Learning What a Small Helical Binder Needs Against Cphy_0047

Target, the nucleoid-associated protein Cphy_0047 from Bacteria (the sequence may be one domain of it): MAKRGGFPGGNMPGNMNNLMKQAQRMQKQMEDKTKEMEEKQWEATAGGGAVTVTVSGKKEVVSVKLSKEVVDPDDIEMLEDLIVAATNEALRKMEEESASAMNSIAGGLGNFGGLGGLF
Starting binder, a 67-residue minibinder: SERRLRAILRSLRRLAAAEGLDPDDPELYAFAEFVLDVPERKGIDDPEYIRSMQERSVRVLKRRAAR

A model of the two together, with the target as the first chain:
Amino acid sequence: MAKRGGFPGGNMPGNMNNLMKQAQRMQKQMEDKTKEMEEKQWEATAGGGAVTVTVSGKKEVVSVKLSKEVVDPDDIEMLEDLIVAATNEALRKMEEESASAMNSIAGGLGNFGGLGGLF
Amino acid sequence: SERRLRAILRSLRRLAAAEGLDPDDPELYAFAEFVLDVPERKGIDDPEYIRSMQERSVRVLKRRAAR
């Protein structure tokens, strides 16, 4: 009795089965994309290539590369700031691409914004 | 802000030219973004600190050009 709260009229069992399959396909696509993104890397520079940082989709710093002109024992603060700037930009690139990929699969954020969230 | 970025870029171009560097070097724009970003993240608005960052940025470019 309780699970029959959906009355006849357009909410037939066949419609719920199709919605379930569509949700499962979307979940699978998101899982596949997440694994794909975890294997990807993003690179950014600061100071016109003076510092280059690579990060992964696992949110790990993979490498830091320095040019000789920023390695100055009398100005370590400049080097530190360049590393931070490059790291933050690499993370920003990763987050931007990851968000874009998820939005494409979900068909936009409106998917669950009220009654339209089921499609 | 774009206005602050442009002001920093103008200052970097002037400093670069004074040191014999190309004032149209695209790396100056990258350093302008850096000079805008770091003080904001650290919560520093001291003009002397920002000028020091500009001078140190040009010093890095000068060392690159000398190699």

Every structure and every binding outcome below is computed; none is measured. Residue names need an owner, so each is marked as the binder's or the target's wherever it could be confused.

The target site combines three surfaces. One is a loop of small residues, Gly47, Gly48 and Gly49, leading into Ala50. The second is a greasy helical patch that includes Met78, Leu82, Val84 and Ala85. The third is a scatter of acidic residues: Glu69, Asp72, Asp75, Glu77 and Asp81. The starting binder meets this site with helices 2 and 3. From helix 2, Phe31 and Phe34 reach the greasy patch, while Lys42 forms salt bridges with the target's Glu77 and Asp81. From helix 3, Arg56, Arg63 and Arg64 face target acids, and Val60 rests among Glu69, Val70 and Met78. Each mutant below starts from the current lead, which is the best design so far.

Mutant 1. Binder residue 56 sits in helix 3, facing the target. What happens with Arg56Glu, which swaps a positive side chain for a negative one? Result: predicted binding is strongly reduced, and the current lead stays as it is. In the lead, Arg56 forms a salt bridge with the target's Asp75 and also touches Met78. With Glu56, the model no longer places the binder confidently, so there are no new contacts to read. The likely reason is charge: a negative side chain would be repelled by Asp75 where a positive one is attracted.

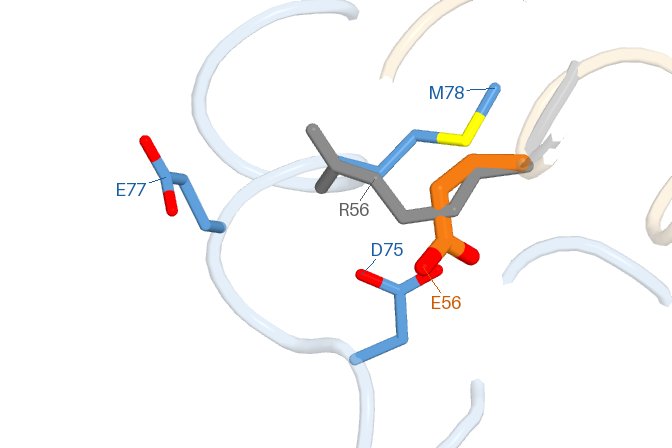
Close-up of Arg56Glu, with the old side chain in gray, the new one in orange and the target's Asp75, Glu77 and Met78 in blue. These views use one predicted model apiece and draw its polar contacts as dashes; the text counts only contacts that most of the models share.

Mutant 2. Two aromatic residues in binder helix 2 change together: Phe31Val, which trims a large side chain, and Phe34Tyr, which keeps the ring but adds a hydroxyl. Can the helix absorb both? Result: the pair is predicted to bind far worse, and neither mutation is kept. Before the change, Phe31 lies against the target's Gly47 and Met78, and Phe34 against Met78, Asp81, Leu82 and Ala85. Afterward the modelled placement is too uncertain to interpret. Perhaps the greasy patch is less well filled by a smaller residue and a more polar one, but this mutant cannot say which mutation matters more.

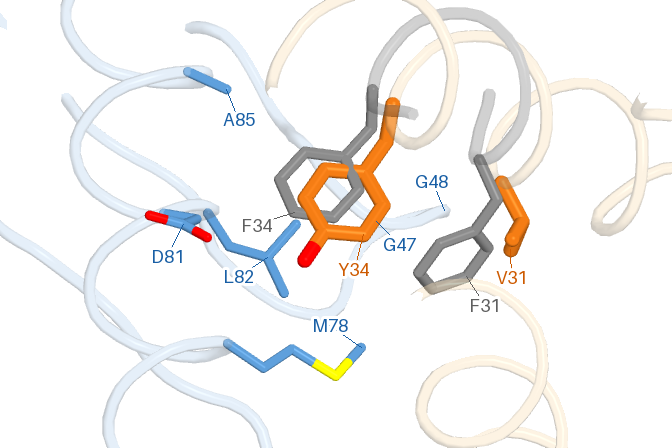
Close-up of Phe34Tyr and Phe31Val, with the target's Gly47, Gly48, Met78, Asp81, Leu82 and Ala85.

Mutant 3. The binder's last residue, in the loop after helix 3, changes by Arg67Gln, from charged to neutral but still polar. Does the end of the chain matter? Result: predicted binding is improved, and Gln67 joins the current lead. Arg67 has no lasting contact with the target, whereas Gln67 lightly touches Lys68 and Glu69. One plausible reading is that removing a positive charge eases repulsion from the target's Lys68. The new contacts are slight, so they explain the gain only weakly.

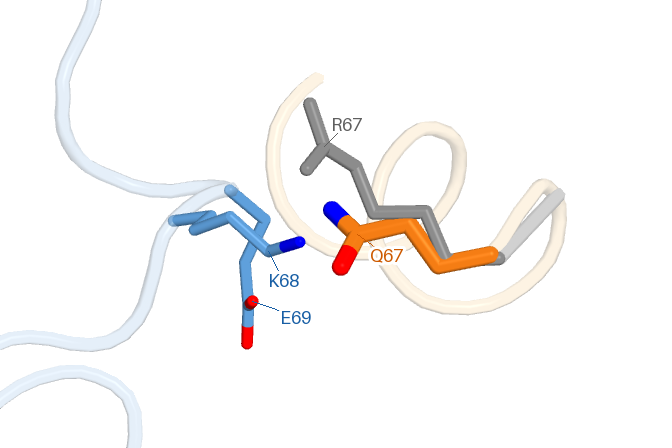
Close-up of Arg67Gln, with the target's Lys68 and Glu69.

Mutant 4. Phe34Ile, in helix 2, replaces an aromatic side chain with a smaller greasy one, and Arg64Tyr, in helix 3, replaces a charged side chain with an aromatic one. Is the interface flexible enough for both? Result: this double mutant is predicted to weaken binding greatly, and the lead is unchanged. Phe34's broad contact with Met78, Asp81, Leu82 and Ala85 shrinks to light touches by Ile34 on Ala46, Gly47, Leu82 and Ala85. Arg64 had a salt bridge with the target's Glu69 and side-chain hydrogen bonds to the backbone of Gly47 and Gly48; Tyr64 only rests against Glu69. Nearby, Phe31 moves from Met78 to Leu82, Val60 loses Glu69 and Gln67 gains it. Lost bulk at 34 and lost charge at 64 could both contribute, and their shares cannot be separated.

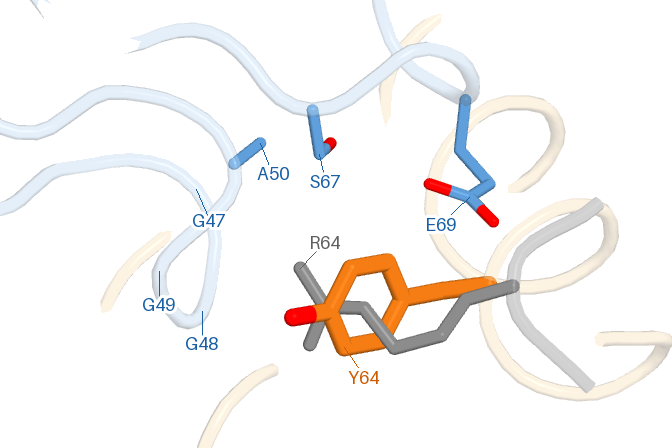
Close-up of Arg64Tyr, with the target's Gly47, Gly48, Gly49, Ala50, Ser67 and Glu69.

Mutant 5. Binder residue 53 is in helix 3, near the interface. Does Met53Leu, one greasy side chain for another, shift the balance? Result: predicted binding is essentially unchanged, and Met53 stays in the lead. Met53 has no steady target contact, and Leu53 only brushes the target's Met78. Around it, Arg56 gains a salt bridge with Glu77, while Phe31 loses Met78 and Tyr49 loses its hydrogen bond to Glu77. The two side chains are similar in size and polarity, which probably accounts for the small effect.

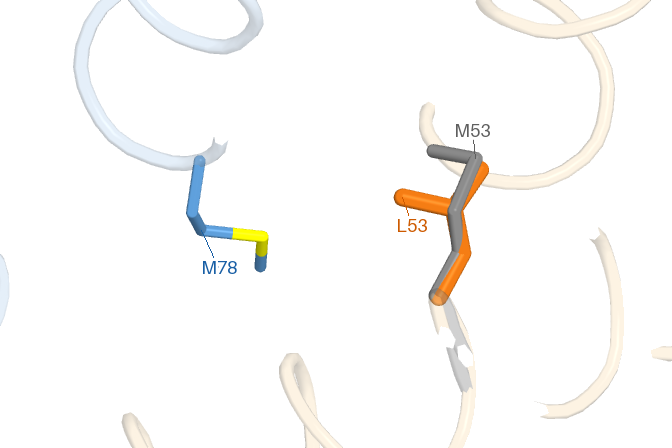
Close-up of Met53Leu, with the target's Met78.

Mutant 6. Positions 34 and 64 change together once more, now as Phe34Asn, small and polar, and Arg64His, shorter and less reliably charged. How does this pairing fare? Result: it is expected to hurt binding badly, and the lead keeps Phe34 and Arg64. Phe34's greasy contacts and Arg64's links to Glu69, Gly47 and Gly48 are replaced by a model without a trustworthy placement. Asn is presumably a poor match for a greasy patch, and His a weaker partner for an acid, but the two effects remain tangled.

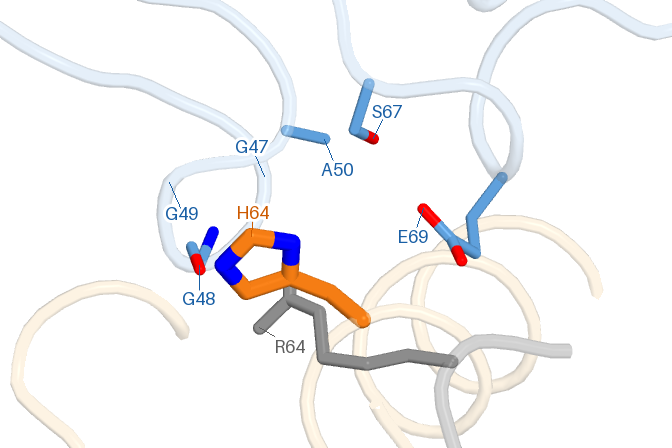
Close-up of Arg64His, with the target's Gly47, Gly48, Gly49, Ala50, Ser67 and Glu69.

Mutant 7. Two neighbors in helix 3 change: Arg59Lys keeps the positive charge, and Val60Ile adds a little greasy bulk. Do such conservative swaps register? Result: this mutant is predicted to strengthen binding, and both mutations enter the current lead. Arg59 has no steady contact, but Lys59 forms a salt bridge with the target's Asp72. Val60 touches only Glu69 in the previous lead, while Ile60 reaches Glu69, Val70 and Met78. Arg56 also gains a salt bridge with Glu77, and Phe31 loses Met78. Ile60's extra bulk may fill the greasy surface better, though Lys59 arrives with it and the credit cannot be divided.

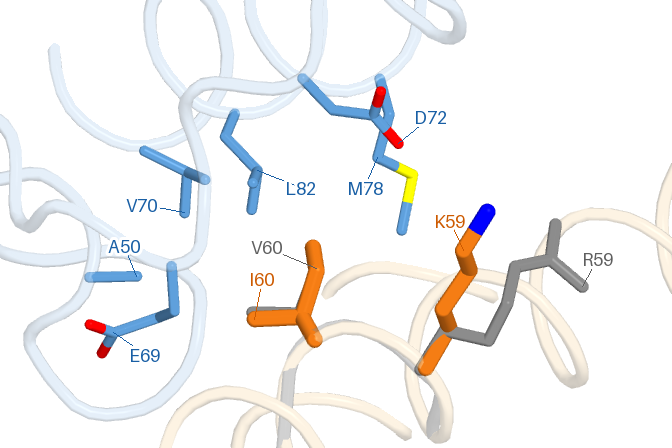
Close-up of Val60Ile and Arg59Lys, with the target's Ala50, Glu69, Val70, Asp72, Met78 and Leu82.

Mutant 8. Asp24Met lies in the loop before helix 2, and Leu28Val lies early in that helix. Do these two mutations reach the interface? Result: predicted binding stays about the same, and neither is carried forward. None of the four side chains, old or new, holds a steady target contact. The only shifts are nearby: Ala30 gains Gly47 and Glu27 loses Gly48. Distance from the target is the simplest explanation.

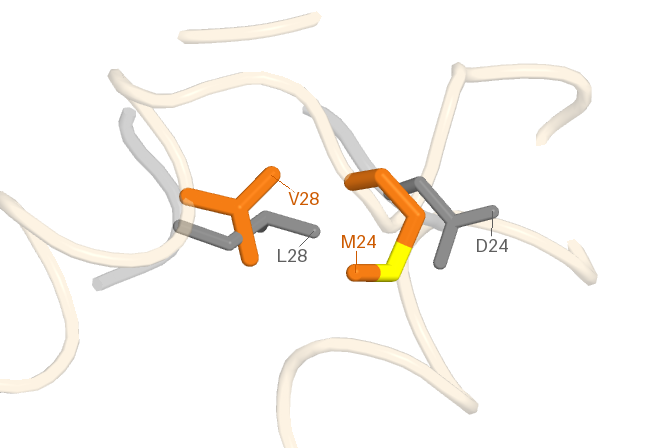
Close-up of Asp24Met and Leu28Val, where no target residue is close enough to be drawn.

Mutant 9. Phe34Tyr now appears alone in helix 2. What does one added hydroxyl do here? Result: the mutation is predicted to diminish binding severely, so Phe34 remains. Phe34 lies against the target's Met78, Asp81, Leu82 and Ala85, and with Tyr34 the model finds no dependable placement. Since the ring is kept, the added polar group is the likely problem, set against a mostly greasy patch. This single mutation shows that Phe34Tyr is enough by itself to cause a large predicted loss.

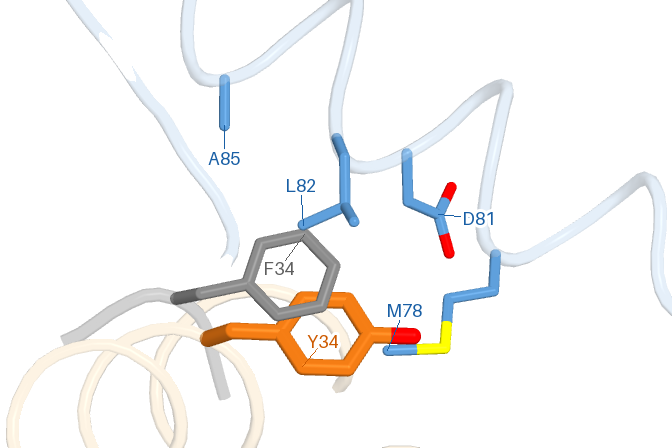
Close-up of Phe34Tyr, with the target's Met78, Asp81, Leu82 and Ala85.

Mutant 10. Position 56 in helix 3 is tried again, this time with Arg56Tyr, a neutral aromatic in place of a positive charge. Can ring contacts stand in for charge? Result: binding is predicted to be far worse, and Arg56 stays. Arg56 had salt bridges with the target's Asp75 and Glu77 and contact with Met78. Tyr56 touches Asp75, Met78 and Leu82, so it has contacts but no salt bridge. Elsewhere, Tyr49 switches its hydrogen bond from Glu77 to Asp81, Met53 gains Met78, Lys59 gains a salt bridge with Asp75, and Phe34 loses Met78 and Ala85. The missing positive charge is the probable cause.

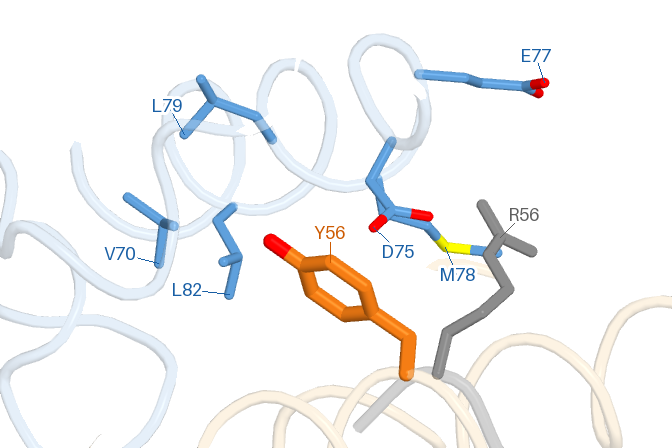
Close-up of Arg56Tyr, with the target's Val70, Asp75, Glu77, Met78, Leu79 and Leu82.

Mutant 11. Ala7Gln is in helix 1, and Tyr29Arg is in helix 2. Do these more polar side chains change anything? Result: no real change in binding is predicted, and the lead keeps Ala7 and Tyr29. Neither position has a steady target contact before or after, which fits the flat outcome.

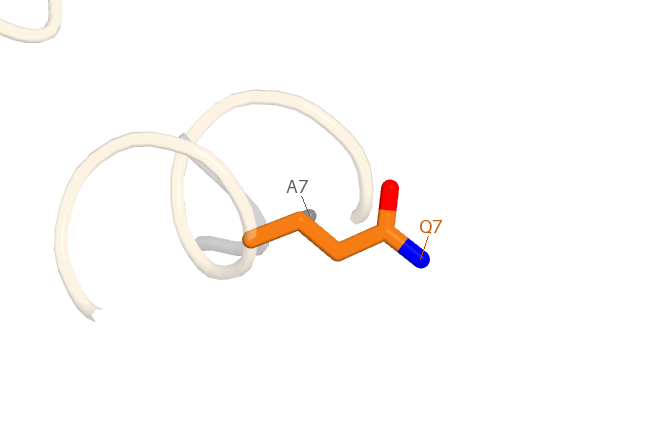
Close-up of Ala7Gln, where no target residue is close enough to be drawn.

Mutant 12. Pro39Leu changes a residue within helix 2. What follows from replacing proline there? Result: the mutation is predicted to boost binding, and Leu39 becomes part of the current lead. Neither Pro39 nor Leu39 has a steady target contact, and the only listed shift is that Glu27 loses Gly48, so the contacts do not explain the gain. Leucine generally suits a helix better than proline, so a steadier helix 2 is a possible, indirect reason.

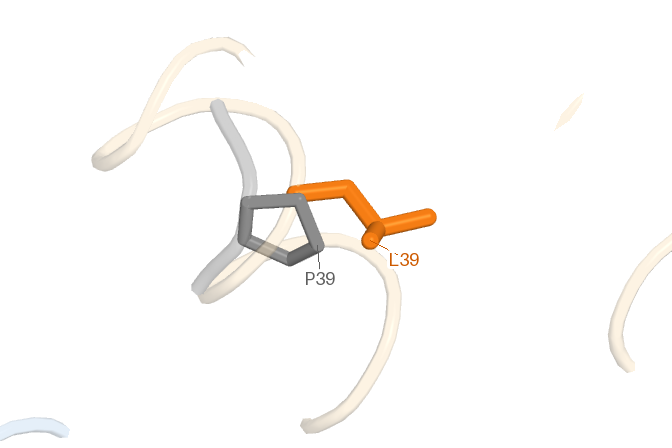
Close-up of Pro39Leu, where no target residue is close enough to be drawn.

Mutant 13. Lys59Arg, in helix 3, exchanges one positive side chain for another. Does the choice matter? Result: predicted binding is roughly level with the lead, which keeps Lys59. Lys59 has a salt bridge with the target's Asp72, and Arg59 has no steady contact. Because both carry positive charge, general attraction to this acidic region may be largely preserved.

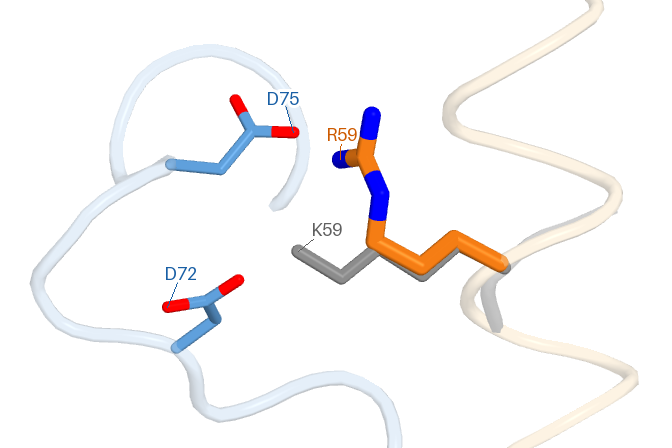
Close-up of Lys59Arg, with the target's Asp72 and Asp75.

Mutant 14. Lys59Arg returns alongside Ala7Arg in helix 1. Does a further positive charge add anything? Result: the pair is predicted to bind about as well as the lead, and neither mutation is adopted. Arg7 meets nothing on the target, as Ala7 did. Lys59's salt bridge with Asp72 gives way to a faint touch of Arg59 on Asp75. Again, the retained charge at 59 and the lack of contact at 7 plausibly explain the result.

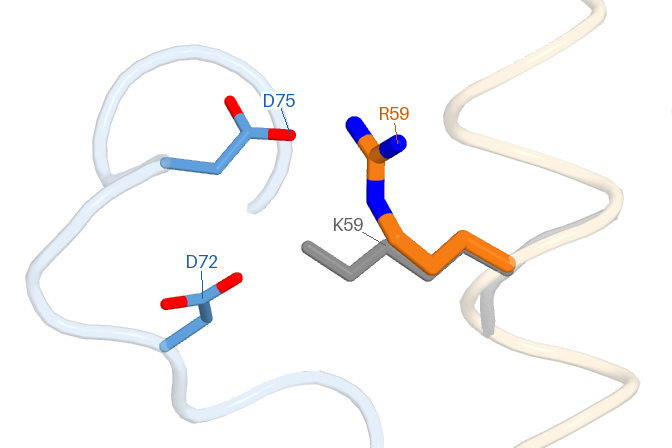
Close-up of Lys59Arg, with the target's Asp72 and Asp75.

Mutant 15. In helix 2, Glu27Ala removes a negative charge and Val35Ile adds a little greasy bulk. What do they do together? Result: this mutant is expected to help binding, and both mutations go into the current lead. Glu27 only grazes the target's Gly48, and Ala27 touches nothing steadily; position 35 has no steady contact either way. The contacts therefore leave the gain unexplained. Having one less negative charge near an acidic target could help, but Val35Ile is not tested separately.

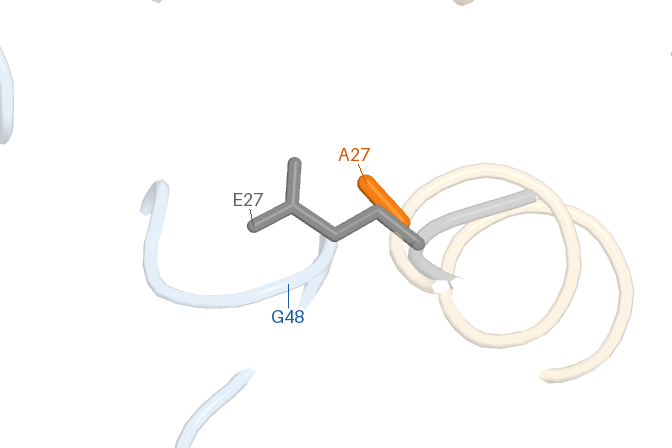
Close-up of Glu27Ala, with the target's Gly48.

Mutant 16. Two more helix 2 positions change: Ala30Leu gains bulk, and Arg41Ile trades charge for grease. Does a greasier helix pay off? Result: predicted binding is reduced, and the lead keeps Ala30 and Arg41. Ala30 lightly touches Gly47 and Gly48, while Leu30 presses more firmly on Gly48. Arg41 lies against the target's Val84, but Ile41 only skims Asn88. Ile60 gains Val70, and Tyr49 loses its hydrogen bond to Glu77. Losing a positive charge near an acidic surface may contribute, yet the bulk added at 30 could matter too.

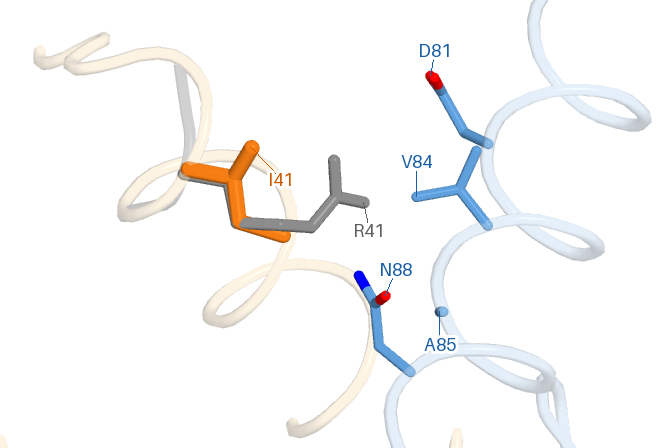
Close-up of Arg41Ile, with the target's Asp81, Val84, Ala85 and Asn88.

The best design overall is therefore the lead from Mutant 15. It carries Glu27Ala, Val35Ile, Pro39Leu, Arg59Lys, Val60Ile and Arg67Gln, and it is predicted to bind far better than the starting binder.

Final binder: SERRLRAILRSLRRLAAAEGLDPDDPALYAFAEFILDVLERKGIDDPEYIRSMQERSVKILKRRAAQ

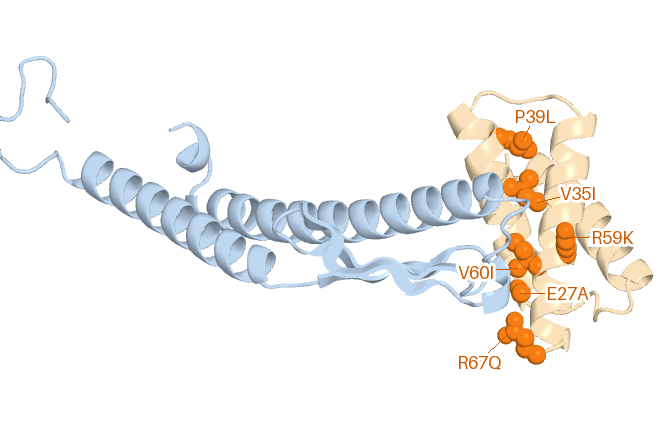
The whole final complex, with the target in pale blue, the binder in pale orange and the side chains that differ from the start as orange spheres.

What does this target want from a binder? The predictions favor a greasy aromatic at position 34, set against Met78, Leu82 and Ala85. Tyrosine alone is strongly disfavored there; isoleucine and asparagine also fare badly, but only alongside changes at 64. They favor a positive charge at 56, facing Asp75 and Glu77, since both glutamate and tyrosine bring large predicted losses. Arginine at 64, which reaches Glu69 and the glycine loop, looks valuable, although its replacements were never tried without a change at 34.

Position 60 appears to suit isoleucine, with the caution that it arrived with Lys59. At 59 itself, lysine and arginine are predicted to perform alike. Lys42 and Arg63 also form salt bridges with target acids in the final model, so keeping them is sensible, though neither was tested. Away from direct contact, leucine at 39 and glutamine at 67 are each favored alone, and alanine at 27 with isoleucine at 35 as a pair. The main things to avoid are polar groups against the greasy patch and the loss of positive charge opposite the acids.